Changing a helical minibinder against C-type lectin domain family 18 member A

The site on this Euteleosteomorpha protein, C-type lectin domain family 18 member A, posed a mixed chemical problem. Exposed aromatic rings lay among charged side chains and polar backbone groups, so a binder had to cover oily surface without leaving polar atoms buried and unpaired.

Target sequence: MCVQCLHGRFKEEECSCLCDVGYGGAECAEKVQFPFHSCDVMIDGDCFMVSSDTDTYYGAKSQCQDRRGVLVPIHNQKVQDILAFYLSQLETSNEVTNTDFETRNFWIALTYKPLRDSFRWDTGEIPRFSSFAFGQPDNQGFGNCVELQASSAFNWNDQRCKTQNRYICLHAAKHIAQWEDGS

Starting binder, 67 residues: MKRKRRIIRLVEIEFNRYFKEEMRKAEKMAKEITNNPEIRRKMIKFKEKQLYARFNRQLEAVKEALK

Computed backbone of the complex, before any changes:
Amino acid sequence: MCVQCLHGRFKEEECSCLCDVGYGGAECAEKVQFPFHSCDVMIDGDCFMVSSDTDTYYGAKSQCQDRRGVLVPIHNQKVQDILAFYLSQLETSNEVTNTDFETRNFWIALTYKPLRDSFRWDTGEIPRFSSFAFGQPDNQGFGNCVELQASSAFNWNDQRCKTQNRYICLHAAKHIAQWEDGS
Amino acid sequence: MKRKRRIIRLVEIEFNRYFKEEMRKAEKMAKEITNNPEIRRKMIKFKEKQLYARFNRQLEAVKEALK
């Protein structure tokens, strides 16, 4: 018989567990902490790593690339809901640098492209899903980068790209294999 | 006064329709994500907060435009 899922949902076709946020292991029985090389959040085989440091938007993009991932794109409501919930469950404090504001916000891979007059993922794709607060984006011309904003329950907010934010890196199983194989 | 209040009411009506739809979607998704009812309730409660945060930004923008 396949595994038993304690804090997760059983997938019969894979004979495996999809773990609830914050749990891991074959039976989803162990609390996920930041052990070396483990993910903060695992969603459908993709690994999401939440930074403990801050950077500008382009710095954060470079940081994720240096770690063999990408700054996170959020293409659907499932990923948005899980990440926002995870972030809300963190005991957010001034653990990040001693900058006085916006240190609890997180960069995502969405920027305004002036020549296209649109927000686009780093891949160039137009978002088919949006989690901007209503009335956003409202910093046209100054807010070309997008953050998950803690004060709005991690809805999307356009922000100056030089702002210091934490960030989320995505290590997709497919992307990781491409990096390692060069494909 | 009457014009401002009417516009705000229309925005609230539209949001209530949106809110109901999104909460139904969120309940369905939470069941697909986890079998733990406590985690489902926490996810649903957080989603409610998130939707109100989206709406409150819009409501403030409308009020500012009407002053």

All structures and effects described here were computed, and none was measured. The binder's two helices initially lay against a helical stretch of the target (Q77 to Q89) and the regions around target F134 and A153. Each mutant was built from, and compared with, the working design, meaning the best one so far.

Mutant 1. M29I, T34S and M43K together were predicted to destabilize the complex greatly, leaving no reliable pose. Binder M29 had rested against target Q77, K78 and D81, loop residue T34 had hydrogen-bonded to target D20, and M43 had covered target F85. Placing a charge against that ring may have been costly, but no single change could be blamed.

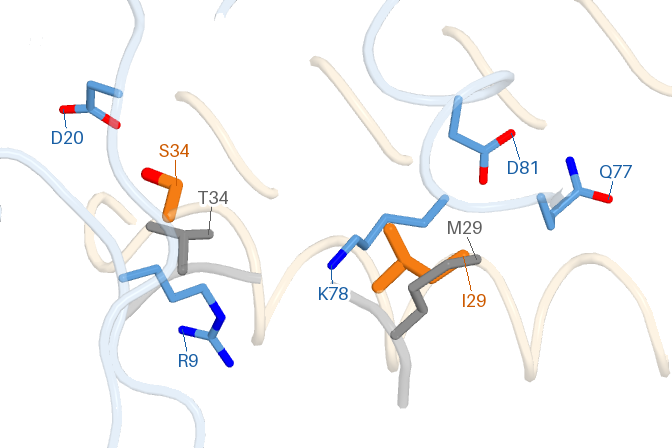
M29I and T34S near target R9, D20, Q77, K78 and D81, with old side chains gray, new ones orange and target residues blue. These views use one predicted model apiece and draw its polar contacts as dashes; a bond that most other predictions lack is treated as absent in the text.

Mutant 2. Combining M29F with N36F was predicted to destabilize the complex. In the first helix, F29 kept target K78 and D81 and exchanged Q77 for I82, while loop position 36 made no lasting contact in either form. A rigid ring may have fitted this partly charged patch less well than flexible methionine.

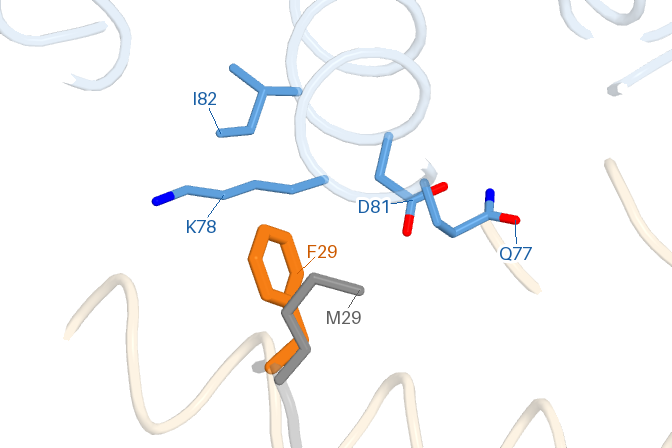
M29F beside target Q77, K78, D81 and I82.

Mutant 3. E32Q with Q50E was predicted to be strongly destabilizing, and no dependable pose emerged. Binder E32 had formed a backbone hydrogen bond with target R9. Q50, in the second helix, had hydrogen-bonded to the backbone of target A153 and engaged N155. Glutamate lacks glutamine's side-chain hydrogen bond donor, which offered one possible explanation.

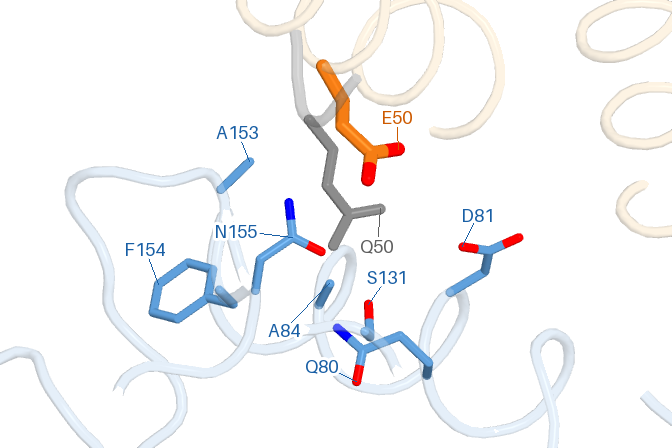
Q50E among target residues including D81, A153 and N155.

Mutant 4. V11I alone was predicted to stabilize the complex and became the working design. Neither side chain at this first-helix position steadily touched the target, and the salt bridge from binder R57 to target D138 disappeared. The contacts did not explain the gain, though isoleucine's greater helical preference may have helped.

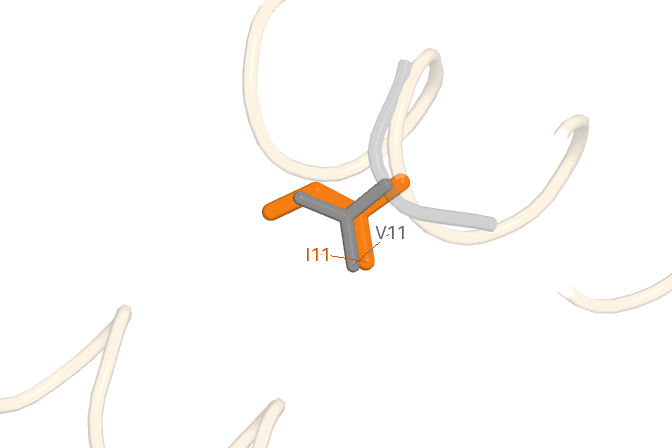
V11I, with no target residue near enough to draw.

Mutant 5. The prediction for L10A, Y18E and R54Y was a less stable complex. Position 10 lay away from the target, but Y18E removed a ring from target F134. In the second helix, Y54 kept target A133 and F134 while giving up arginine's contacts with S131 and N155 and its backbone hydrogen bonds. Binder R57 and A61 gained contact with F134, and Q50 lost its bond to N155. The cost could not be divided among the changes.

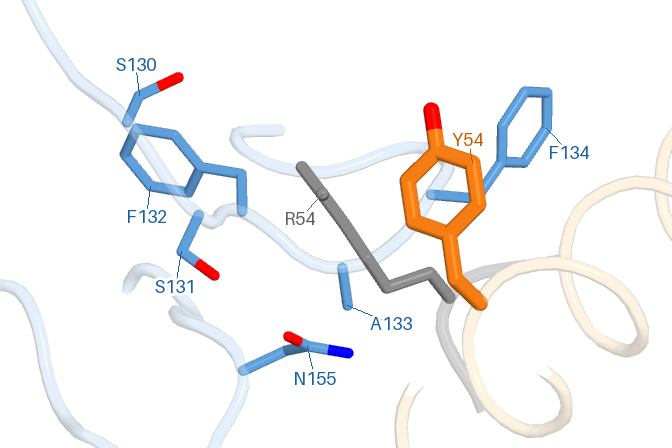
R54Y beside target S130 to F134 and N155.

Mutant 6. K2S, A53V, R54Y and R57A were together predicted to stabilize the complex, and all were carried forward. Position 2 made no steady contact, and V53 met target S152 as alanine had. A57 exchanged arginine's contacts with target A133, Q136 and Q149 for F134, which binder A61 also reached. Y54 and Q50 lost the same bonds as in mutant 5, so those losses were tolerable in this company. A more nonpolar face around target F134 plausibly compensated.

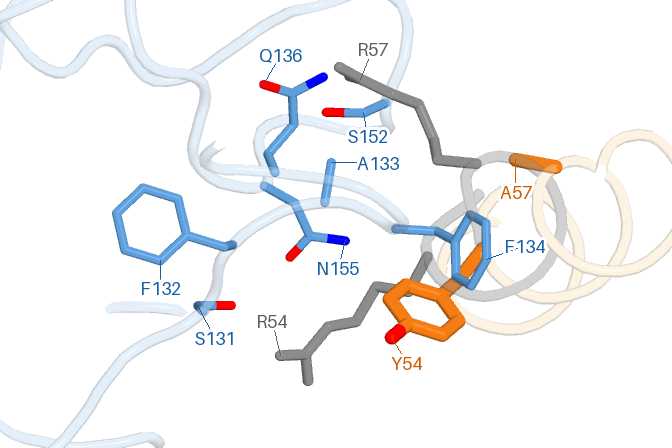
R54Y and R57A near target residues including A133, F134 and Q136.

Mutant 7. A large destabilization was predicted for M43I with F46L, which gave no trustworthy pose. Both second-helix residues had lain against target F85, and F46 had also spanned target A84, S88 and A153. The replacements were still hydrophobic, suggesting that shape and reach mattered here as well.

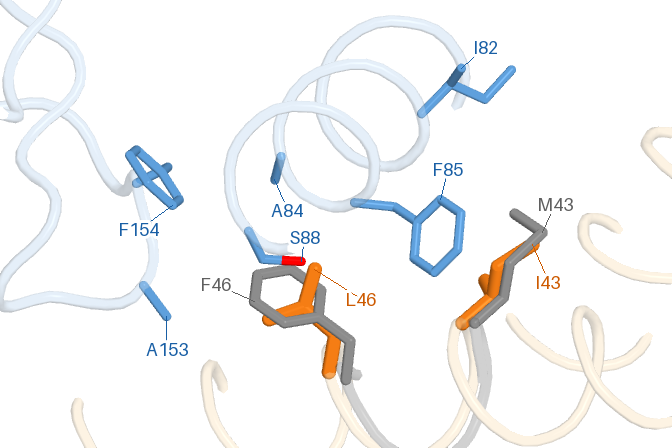
F46L and M43I near target residues including A84, F85, S88 and A153.

Mutant 8. K20P with M29I was predicted to stabilize the complex, and the pair entered the working design. Position 20 had no steady target contact, and proline usually strains a helix, so its role was unclear. I29 retained target K78 and D81 and added I82, a natural aliphatic partner. Phenylalanine had also reached I82 in mutant 2, so that contact alone was an incomplete explanation. M29I now seemed unlikely to have been the sole problem in mutant 1.

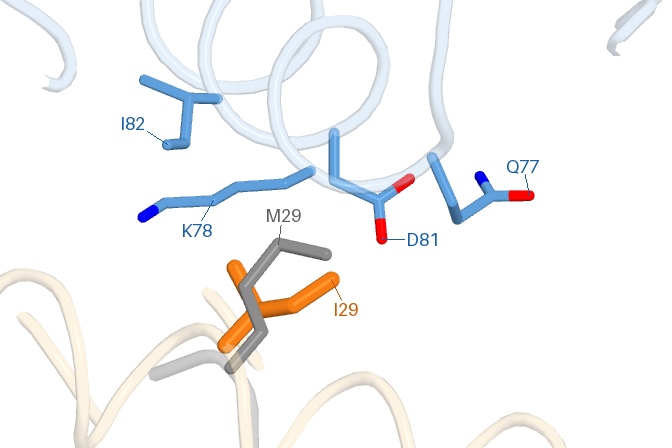
M29I beside target Q77, K78, D81 and I82, with the old binder overlaid on the new pose.

Mutant 9. K31R, E32N, Q50N and Q58M were predicted to destabilize the complex severely. R31 only grazed target R9, and M58 stayed against target F134. N32 replaced a salt bridge to target K78 with a hydrogen bond, while the shorter N50 bonded to target N155 instead of the A153 backbone. Either polar exchange could have contributed.

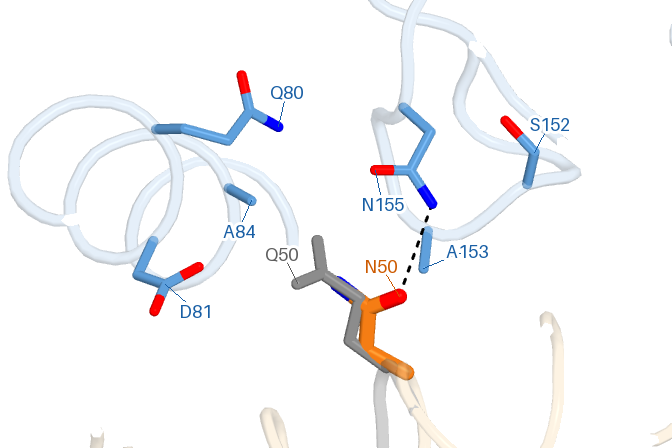
Q50N among target residues including A153 and N155.

Mutant 10. With F46W and Q50M, the complex was predicted to be far less stable. W46 kept all of phenylalanine's partners and added target F154. M50 touched target A84 and A153 but could not donate the hydrogen bond to the A153 backbone, and binder I29 lost target D81. The added nonpolar contact apparently did not offset the missing bond or possible crowding.

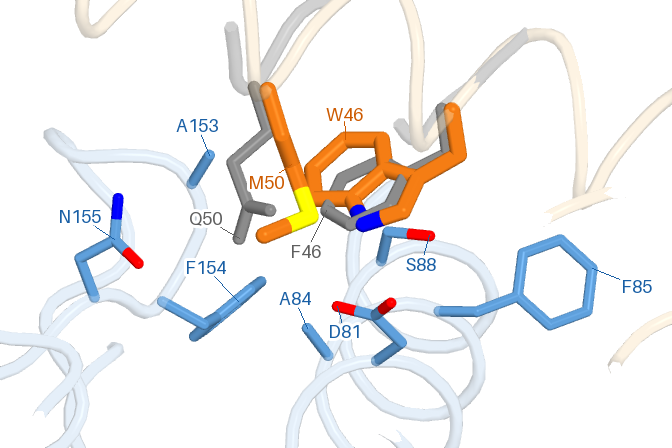
F46W and Q50M near target residues including A84, F85, A153 and F154.

Mutant 11. I33A, K49Y and Y52R were predicted to stabilize the complex and joined the working design. The smaller A33 still touched target I82, and position 52 remained without a steady partner. In the second helix, Y49 reached target A153, which lysine had not held. A ring over that small side chain was a plausible, though unisolated, source of the gain.

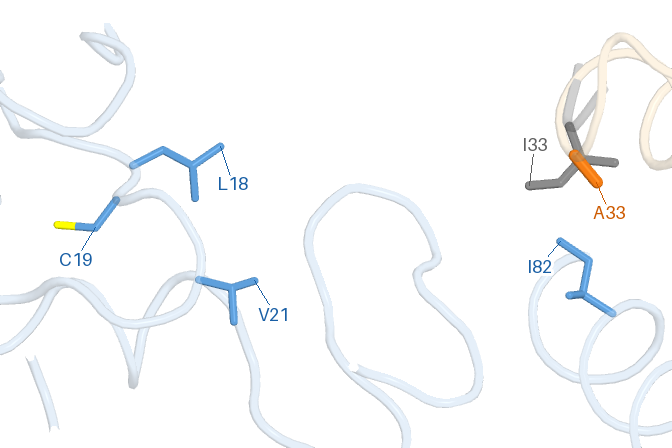
I33A with target L18, C19, V21 and I82.

Mutant 12. Q58E left predicted stability essentially unchanged and was not kept. Both side chains lay against target F134, suggesting that their shared shape mattered more there than the charge at the tip.

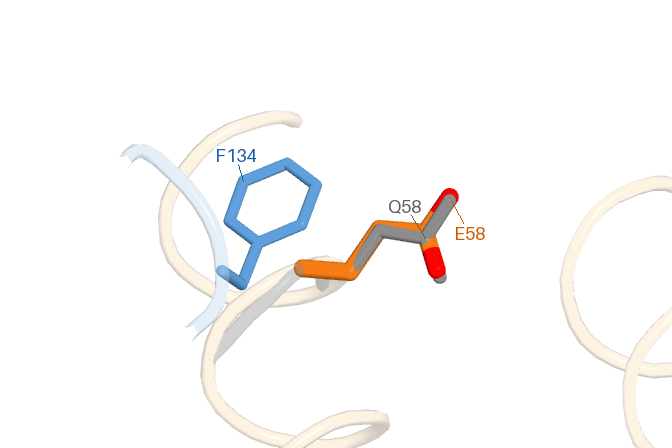
Q58E beside target F134.

Mutant 13. F46L by itself was predicted to destabilize the complex greatly. Leucine retained target A84, F85 and S88 but fell short of A153. Although binder Q50 gained a hydrogen bond to target N155, binder I29, K47 and V53 lost close contact with target I82, D81 and S152, respectively. The phenyl ring thus appeared to seat the wider interface, and its removal could have accounted for mutant 7.

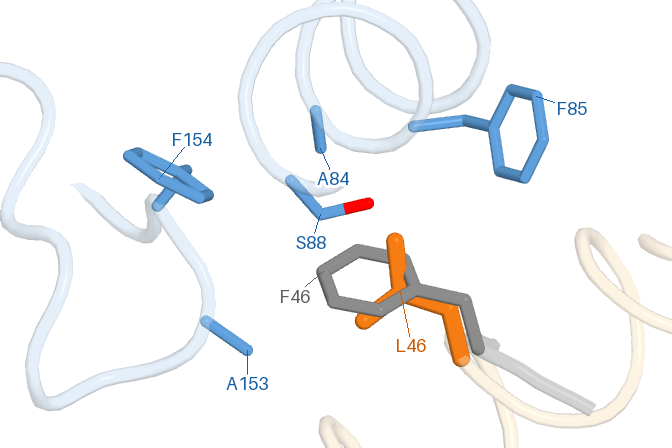
F46L beside target A84, F85, S88, A153 and F154.

Mutant 14. A steep fall in stability was predicted for E32T, A33N, K42I and K47R. T32 lost the salt bridge and merely brushed target K78, while N33 set a polar amide against target I82. I42 remained on target F85, and R47 kept the salt bridge to target D81 but lost lysine's snug fit against it. The lost charge pair echoed mutant 9, again among several changes.

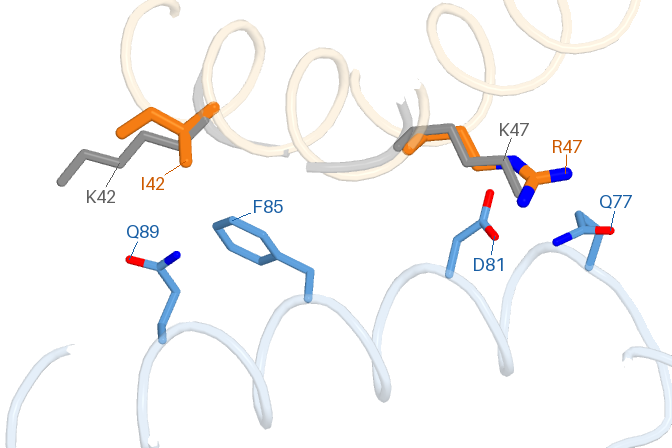
K47R and K42I near target Q77, D81, F85 and Q89.

Mutant 15. E12R, E21I and K63R had no appreciable effect on predicted stability and were set aside. None of these helical positions held a steady target contact before or after, consistent with their tolerance.

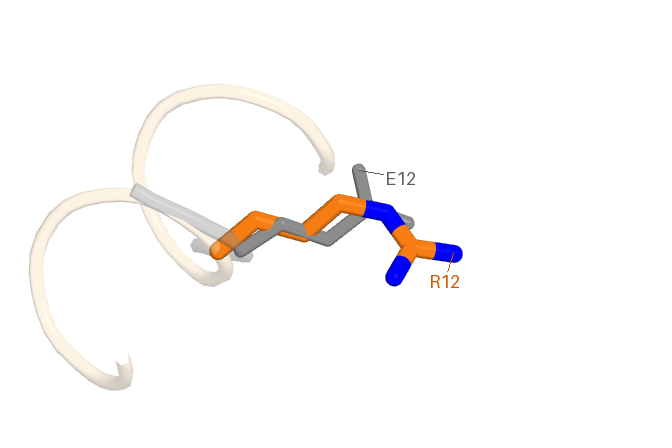
E12R, with no target residue within drawing range.

The best design overall was mutant 11, carrying K2S, V11I, K20P, M29I, I33A, K49Y, Y52R, A53V, R54Y and R57A. Its interface was modelled with confidence, and its complex was predicted to be far more stable than the starting one.

Final binder: MSRKRRIIRLIEIEFNRYFPEEMRKAEKIAKEATNNPEIRRKMIKFKEYQLRVYFNAQLEAVKEALK

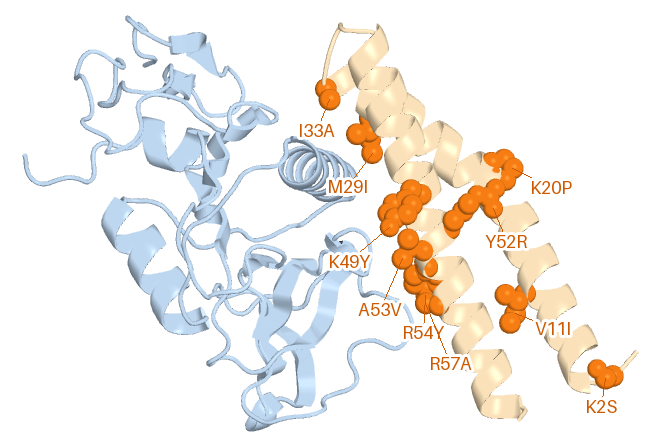
The final complex, with the target pale blue, the binder pale orange and side chains that differ from the start as orange spheres.

For this target, the predictions most clearly favored phenylalanine at binder position 46, bridging target F85 and A153. Around it, they favored designs with aliphatic residues at 29, 33, 39 and 43 over target I82 and F85, tyrosine at 49 on target A153, and valine at 53 on target S152. Target F134 was suited by binder Y54, A57 and A61, with either glutamine or glutamate at 58.

The favored polar partners were binder Q50 for the target A153 backbone, E32 for target K78 and K47 for target D81, although none was tested alone. The predictions argued against leucine at 46 and, less directly, against tryptophan there, phenylalanine at 29, a charge at 43, removing the acid at 32 or replacing the glutamine at 50.